User: The target is the WxL domain-containing protein from Carnobacterium inhibens.

Target sequence: MLGTTTQVFAATGETTQNIPISSEIIATYQVTIPAVPSFELTDTVNSVSNTITLDNLTAAGAVSVEASVSDLVLVGTEQETALSNQRLTTTIAADAETPVKTSSFSLTNDDPTKSIEIATTEERKNNKPGKYTGTINFKLNYNEAAAADDLAE

Starting minibinder: QNPGPLITIPEYLADKNGIFRVDVTVFLSNGDIVKKTIIYKREDKKPKAIELNIKIDATKEDFEKELERLEKELKQ

This is the structural model for those sequences.
């Protein structure tokens, strides 16, 4: 399967009507976020890289992205109670910046992509064998261009 | 580069009535597709942030539950 999106938009907020009299800007945007596969402790790979892409922002402004990653825990355990040998310290980094738990960046039509890398600790010889999983939190906000401050530019 | 699951989130800023529309489409690597359309209203005409908690190696059911959670959050 090609895995490519083909029809990402459905157009309408139905209703209609009063559309022609509004000077409000209706902005649309699309952000593509690839999913991250699970990590097996026996794999030699401790990181995965993905690209977050903004498509078709129809207004001036930006989409702010805040991405946070949990530590990975052994499947069958819980985040709050996993022992140290059931946990992999996990970080996220945008564009090869310093790894953190929370990375923040903006996407615009002029700068529409950001590479992210999710990585676990390389130190894992004392960990219980098995599959490790966690969550990634994404928070997206549209920010309008500062049109009211044109005279300050 | 193998395409993994893709999450596509179009967001529409309010029309003049403060009505927002969020269409989410998730393409899973096994060929499954999860879709959700969320329509919500804000009196201040400012959109809510779209927040998604995505399990690593999420299943179709995991995405369905998360999108249901998002819908409830946006409509509050």
């Amino acid at each position: 399967m090609l895995g490519t999106t083909t029809q990402v938009f459905a157009a309408t907020g139905e209703t209609t009507q009063n559309i022609p009299i509004s000077s409000e800007i209706i902005a649309t945007y699309q952000v593509t976020i690839p999913a991250v596969p699970s990590f097996e402790l026996t794999d030699t790979v401790n990181s995965v890289s993905n690209t977050i892409t903004l498509d078709n922002l129809t207004a001036a402004g930006a989409v702010s992205v805040e991405a946070s990653v949990s530590d990975l825990v052994l499947v069958g355990t819980e985040q709050e109670t996993a022992l140290s040998n059931q946990r992999l310290t996990t970080t996220i980094a945008a564009d090869a910046e310093t790894p953190v738990k929370t990375s923040s960046f903006s996407l615009t039509n002029d700068d529409p992509t950001k590479s992210i890398e999710i990585a676990t600790t390389e130190e894992r010889k004392n960990n219980k064998p098995g599959k490790y999983t966690g969550t990634i939190n994404f928070k997206l906000n549209y920010n309008e261009a500062a049109a009211a401050d044109d005279l300050a530019e | 580069q193998n395409p993994g699951p893709l999450i596509t989130i179009p967001e529409y800023l309010a029309d003049k009535n403060g009505i927002f529309r969020v269409d989410v489409t998730v393409f899973l690597s096994n060929g499954d597709i999860v879709k959700k359309t969320i329509i919500y209203k804000r009196e201040d005409k400012k959109p809510k942030a779209i927040e998604l908690n995505i399990k690593i190696d999420a299943t179709k059911e995991d995405f369905e539950k998360e999108l249901e959670r998002l819908e409830k959050e946006l409509k509050q």

All structures and outcomes here are computed predictions, not measurements.

What is your best estimate of whether E51L strengthens, weakens or preserves binding?

Reply: Weakens it greatly, by this estimate. E51, on the binder's fourth strand, lies against target N137 and hydrogen-bonds to it. Leucine cannot make that bond and only grazes target F138 and K139. The binder shifts, and its N53 also loses a hydrogen bond to N137, suggesting this spot needs a polar partner. The starting sequence remains the working design.

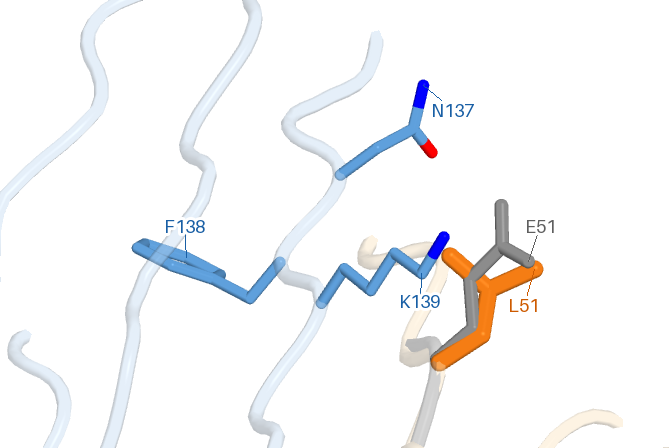
E51L near target N137, F138 and K139, with the old side chain gray, the new one orange and target residues blue. Throughout, dashed lines are the polar contacts of just the one model drawn; the discussion ignores those that don't recur across predictions.

User: Is the E11Q mutant predicted to be a stronger binder?

Reply: Yes, stronger in the model. On the binder's first strand, glutamine drops glutamate's charge but keeps its backbone pairing, side-chain hydrogen bond and packing with target Y29, so local contacts don't explain the gain. A shift of the binder may contribute, bringing its K16 against target E24 and its P47 against target Y142. E11Q joins the working design.

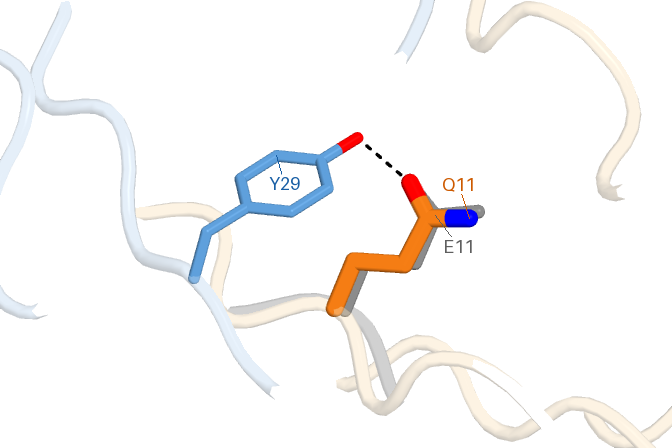
E11Q beside target Y29.

User: So if I introduce I9M and R21Y, does predicted binding go down?

Reply: No, it is predicted to hold steady. Binder I9 pairs its backbone with target V31, whereas methionine loses that bond and just brushes target Y29. On the second strand, position 21 trades a glancing contact with target F9 for equally faint ones with I19 and P20. Neither mutation is kept.

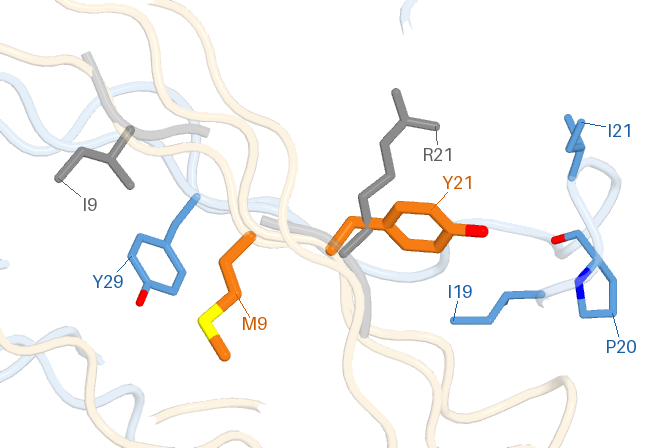
I9M and R21Y with target I19, P20, I21 and Y29, the old binder overlaid on the new pose.

User: What verdict would you give P10R with P47S?

Reply: Favourable; computed binding goes up. Binder P10 only skims target Y29 and Q30, while arginine hydrogen-bonds to T28 and Q30 and rests against Q30. Its long polar side chain plausibly suits these neighbours, and proline is generally awkward in a strand. Loop residue S47 gives up most of proline's contact with target Y142.

Elsewhere, binder L6, I9 and E51 gain contact with target P34, L140 and K139 respectively, while binder I56 and D57 let go of target V36. Neither mutation can be credited alone, and both enter the working design.

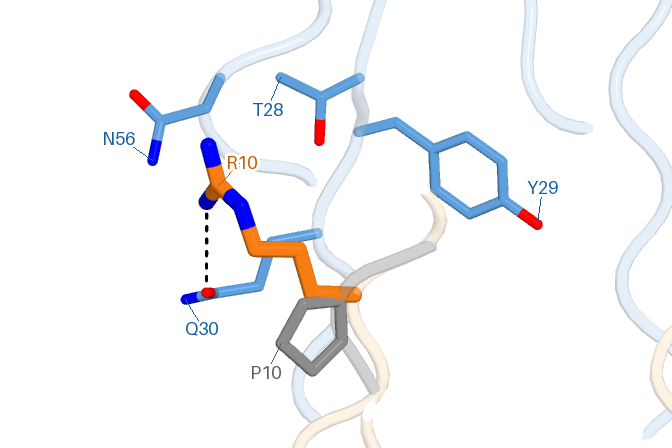
P10R among target T28, Y29, Q30 and N56.

User: Would you estimate that I9S strengthens, weakens or preserves binding?

Reply: Preserves it, by this estimate. The small serine loses isoleucine's contact with target L140 but keeps the backbone bond to target V31. Binder I50 moves against L140, which may compensate. The working design keeps I9.

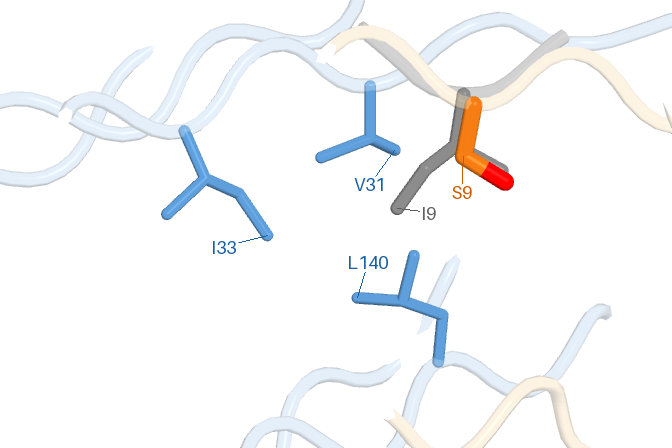
I9S near target V31, I33 and L140.

User: Does the I56F mutant come out as a stronger binder?

Reply: No, it is predicted to bind about as well. I56, in the loop after the binder's fourth strand, lies against target S38, G134 and I136. The larger phenylalanine reaches hydrophobic target residues V36, F39, V69, L72 and I118. However, the S38 contact and a backbone hydrogen bond to target T133 disappear, and binder A49 leaves target N141. Gains and losses may cancel, and I56 stays.

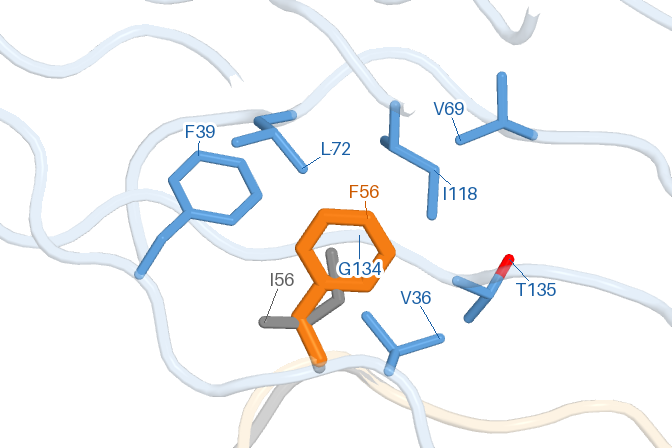
I56F among target V36, F39, V69, L72, I118, G134 and T135.

User: If I introduce Y12H, does modelled binding drop?

Reply: No, it holds steady in the model. Y12, on the binder's first strand, leans on target T28, while the smaller histidine only grazes target I25 and I26. Binder R10 also loses its hydrogen bond to target Q30. These contacts seem dispensable, and the mutation is not adopted.

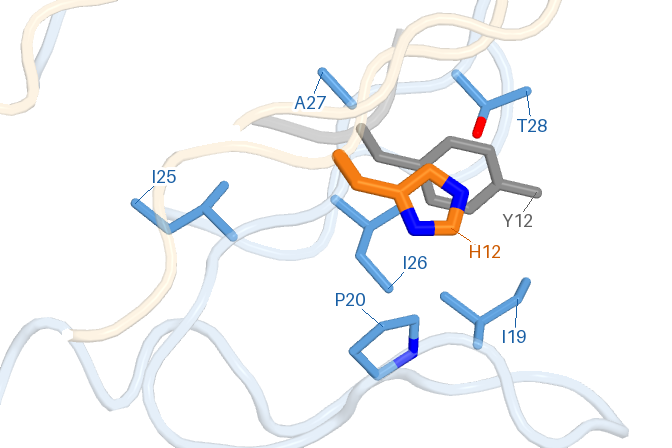
Y12H near target I25, I26, A27 and T28.

User: What is the verdict on E43P with I56F?

Reply: Neutral; predicted binding is flat. Binder loop position 43 makes no lasting target contact as either residue. F56 again reaches target V36, L72 and I118, this time keeping the S38 contact and the T133 bond, while binder A49 again leaves target N141. Since keeping those brings no predicted gain, extra bulk here seems merely tolerated. Neither mutation is carried forward.

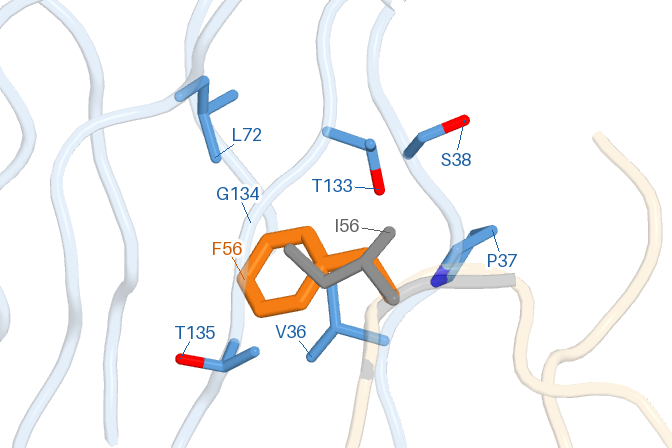
I56F with target V36, P37, S38, L72, T133, G134 and T135.

User: What is your estimate for binding with D15R and K55R?

Reply: Preserved, by this estimate. Binder loop residue D15 sits near the like-charged target E24. Arginine removes that pairing and forms a salt bridge with target E144, though exposed salt bridges often add little because water competes for the charges. On the fourth strand, R55 skims target T133, G134 and T135 just as lysine does. The working design is unchanged.

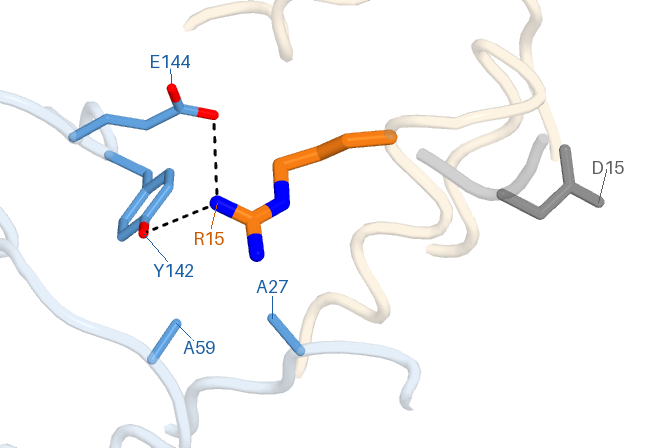
D15R with target A27, A59, Y142 and E144, the old binder overlaid on the new pose.

User: Is the mutant with R10T and I56F expected to bind more strongly?

Reply: No, about as well, by prediction. The shorter threonine keeps a hydrogen bond to target Q30 but loses arginine's packing there and its bond to target T28. Binder T8 gains a hydrogen bond to target T32. F56 reaches target F39 and L72 while losing the T133 bond. Arginine thus appears replaceable at position 10, at least alongside F56. Neither mutation is kept.

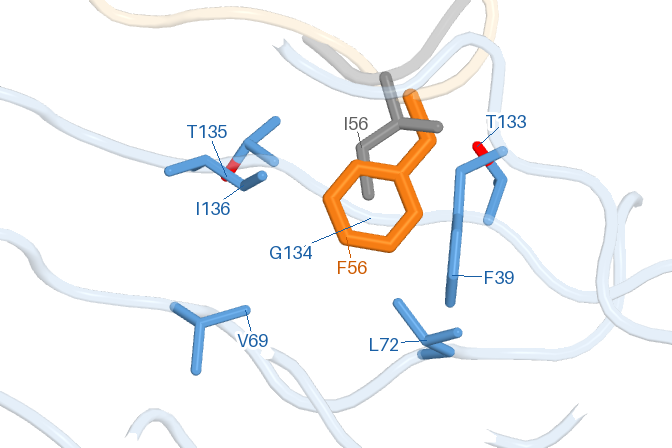
I56F near target F39, V69, L72, T133, G134, T135 and I136.

User: So with E43P alone, does predicted binding go down?

Reply: No, it is predicted to stay level. Neither glutamate nor proline in this binder loop engages the target consistently, which probably explains the indifference. Binder I56 regains contact with target V36, but the working design keeps E43.

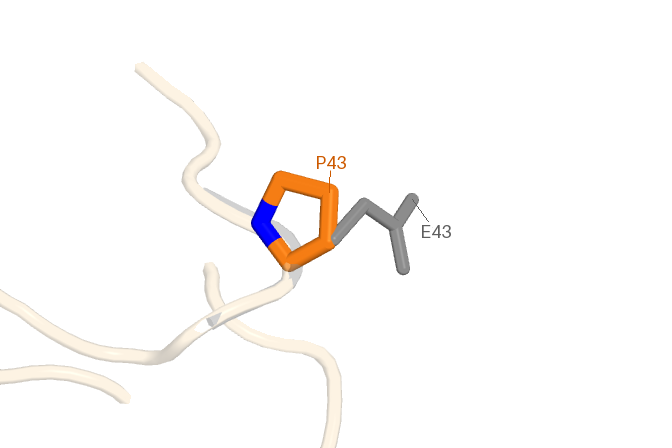
E43P, with no target residue close enough to draw.

User: How would you judge I7M with Y12I?

Reply: Neutral; computed binding is flat. On the binder's first strand, M7 keeps the backbone bond to target I33 and adds side-chain contact with it. I12 lies against target I26 as well as T28. Binder T8 gains a hydrogen bond to target T32, but binder R10 loses its bonds to target T28 and Q30, possibly offsetting the added hydrophobic contact. Both mutations are set aside.

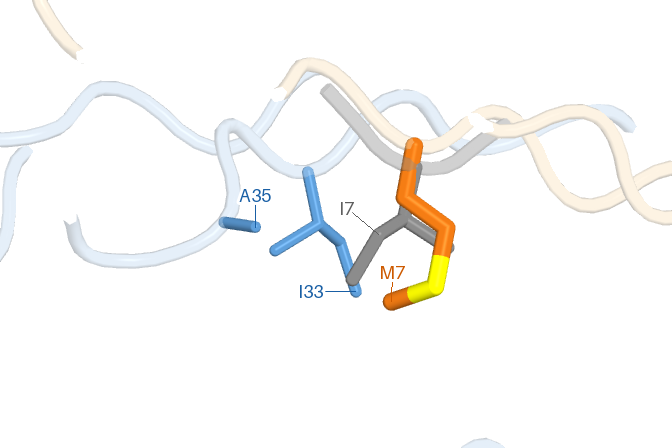
I7M beside target I33 and A35.

User: By your estimate, does K55S strengthen, weaken or preserve binding?

Reply: Preserves it, by this estimate. Serine, like lysine, makes only light contact with target T133, G134 and T135, so length and charge seem unimportant here. Binder N53 loses its hydrogen bond to target N137, which suggests that losing this bond was not by itself the trouble with E51L. K55 stays.

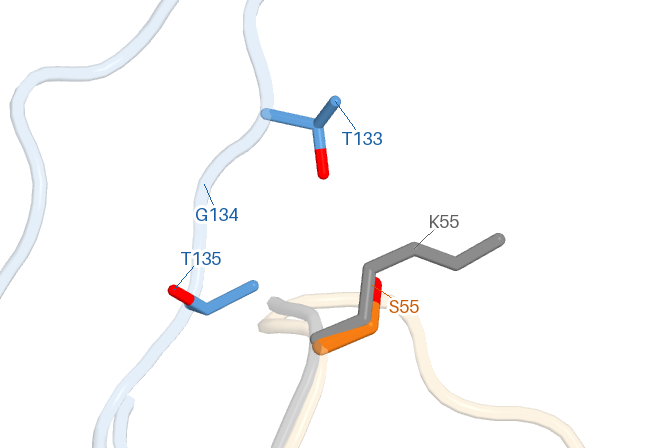
K55S beside target T133, G134 and T135.

User: Is A14V predicted to make a stronger binder?

Reply: No, it binds about as well in the model. Binder loop residue A14 brushes target E24, and the bulkier valine finds no regular partner. Binder L13 loses its packing against target A27, and binder R10 its bonds to target T28 and Q30, again suggesting those bonds are not essential. A14 is retained.

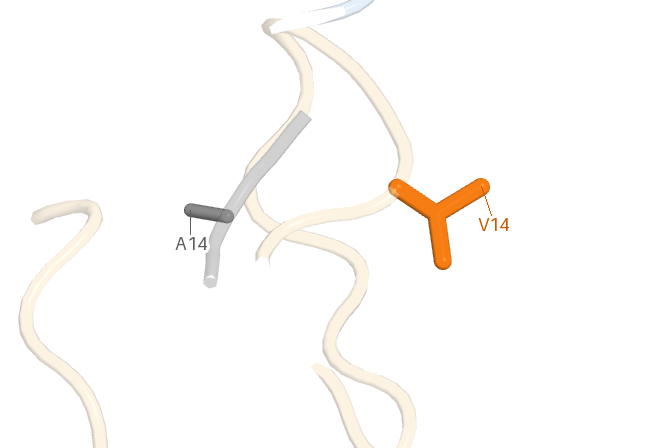
A14V with the old binder overlaid on the new pose and no target residue close enough to draw.

User: If I introduce I50Y and L52M, does computed binding fall?

Reply: No, it is computed to hold steady. These fourth-strand positions keep their backbone bonds to target L140 and F138 respectively. Tyrosine also lays its ring against L140 and hydrogen-bonds to target Y29, while methionine adds nothing. Binder S47 and A49 gain hydrogen bonds to target N141, but binder I9, L13 and E51 lose packing with target L140, Y29 and N137 respectively. This looks like an even trade, and neither mutation is kept.

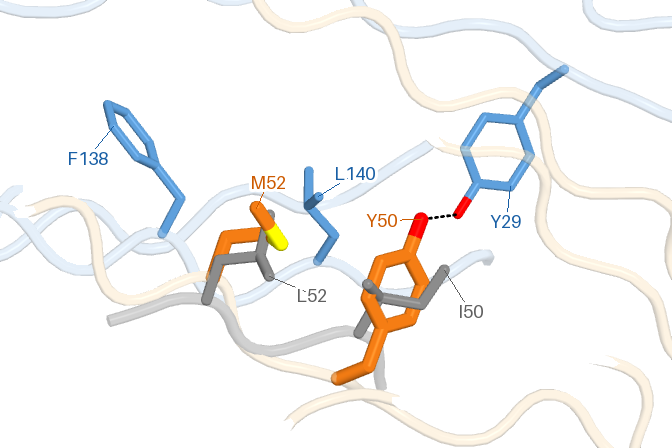
I50Y and L52M with target Y29, F138 and L140.

User: What verdict would you give I7F with I54Y?

Reply: Neutral; predicted binding is flat. Binder F7 settles against target I33 and A35, and binder Y54 adds contact with target A35 and I136 while staying against F138. Their backbone bonds to I33 and I136 persist. Binder T8 leaves target Q30, and binder N53 loses its bond to target N137. There seems to be room for aromatic rings but no net reward, so the working design stands.

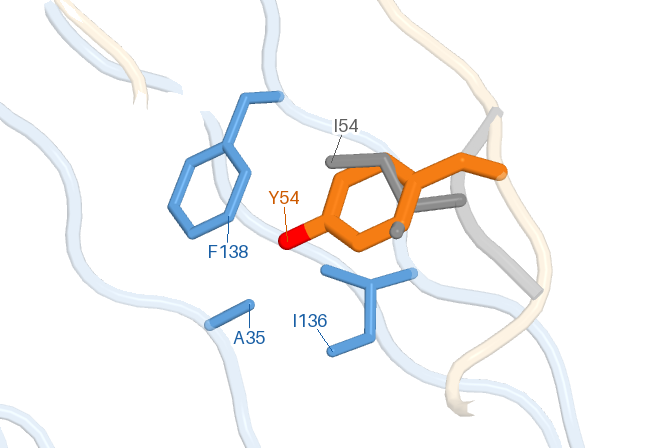
I54Y near target A35, I136 and F138.

User: Would you estimate that L52F strengthens, weakens or preserves binding?

Reply: Preserves it, by this estimate. Like leucine and methionine, phenylalanine at this binder position engages target F138 through its backbone, which may be why the side chain matters little. Binder E51 loses contact with target K139. L52 stays.

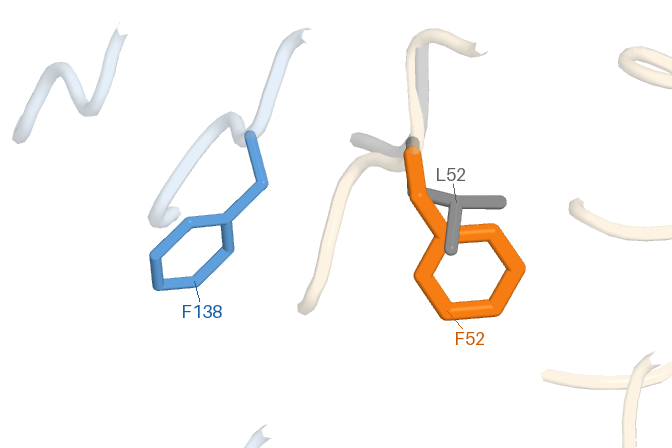
L52F beside target F138.

User: Which design is best overall?

Reply: The working design carrying P10R, E11Q and P47S. It is predicted to bind far better than the start, with a confidently modelled interface.

Its sequence is: QNPGPLITIRQYLADKNGIFRVDVTVFLSNGDIVKKTIIYKREDKKSKAIELNIKIDATKEDFEKELERLEKELKQ

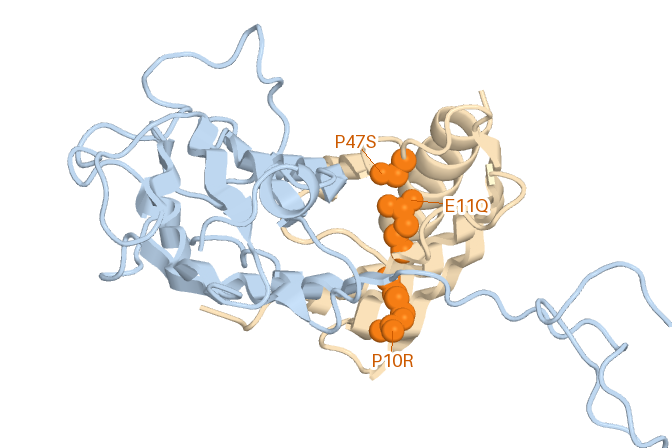
The final complex, with the target pale blue, the binder pale orange and side chains that differ from the start as orange spheres.

User: What does this target want from a binder?

Reply: The predictions favour backbone pairing along two target strands. Binder positions 5, 7, 9, 11 and 13 pair with target A35, I33, V31, Y29 and A27, while binder 50, 52, 54 and 56 pair with target L140, F138, I136 and G134. At the ends, binder K16 meets target E24 and binder D57 forms a salt bridge with target K131, though neither is tested by mutation.

Among side chains, they favour a hydrogen-bonding residue such as glutamate at binder 51, facing target N137, and glutamine over glutamate at binder 11, beside target Y29. Arginine at binder 10, facing target T28 and Q30, is favoured together with serine at 47, and threonine may also serve at 10.

Binder positions 7, 50, 52, 54 and 56 accept larger hydrophobic or aromatic residues with no predicted gain, and positions 9, 12, 43 and 55 tolerate quite different chemistry. What the predictions most clearly advise against is replacing the polar side chain at binder 51 with a hydrophobic one such as leucine.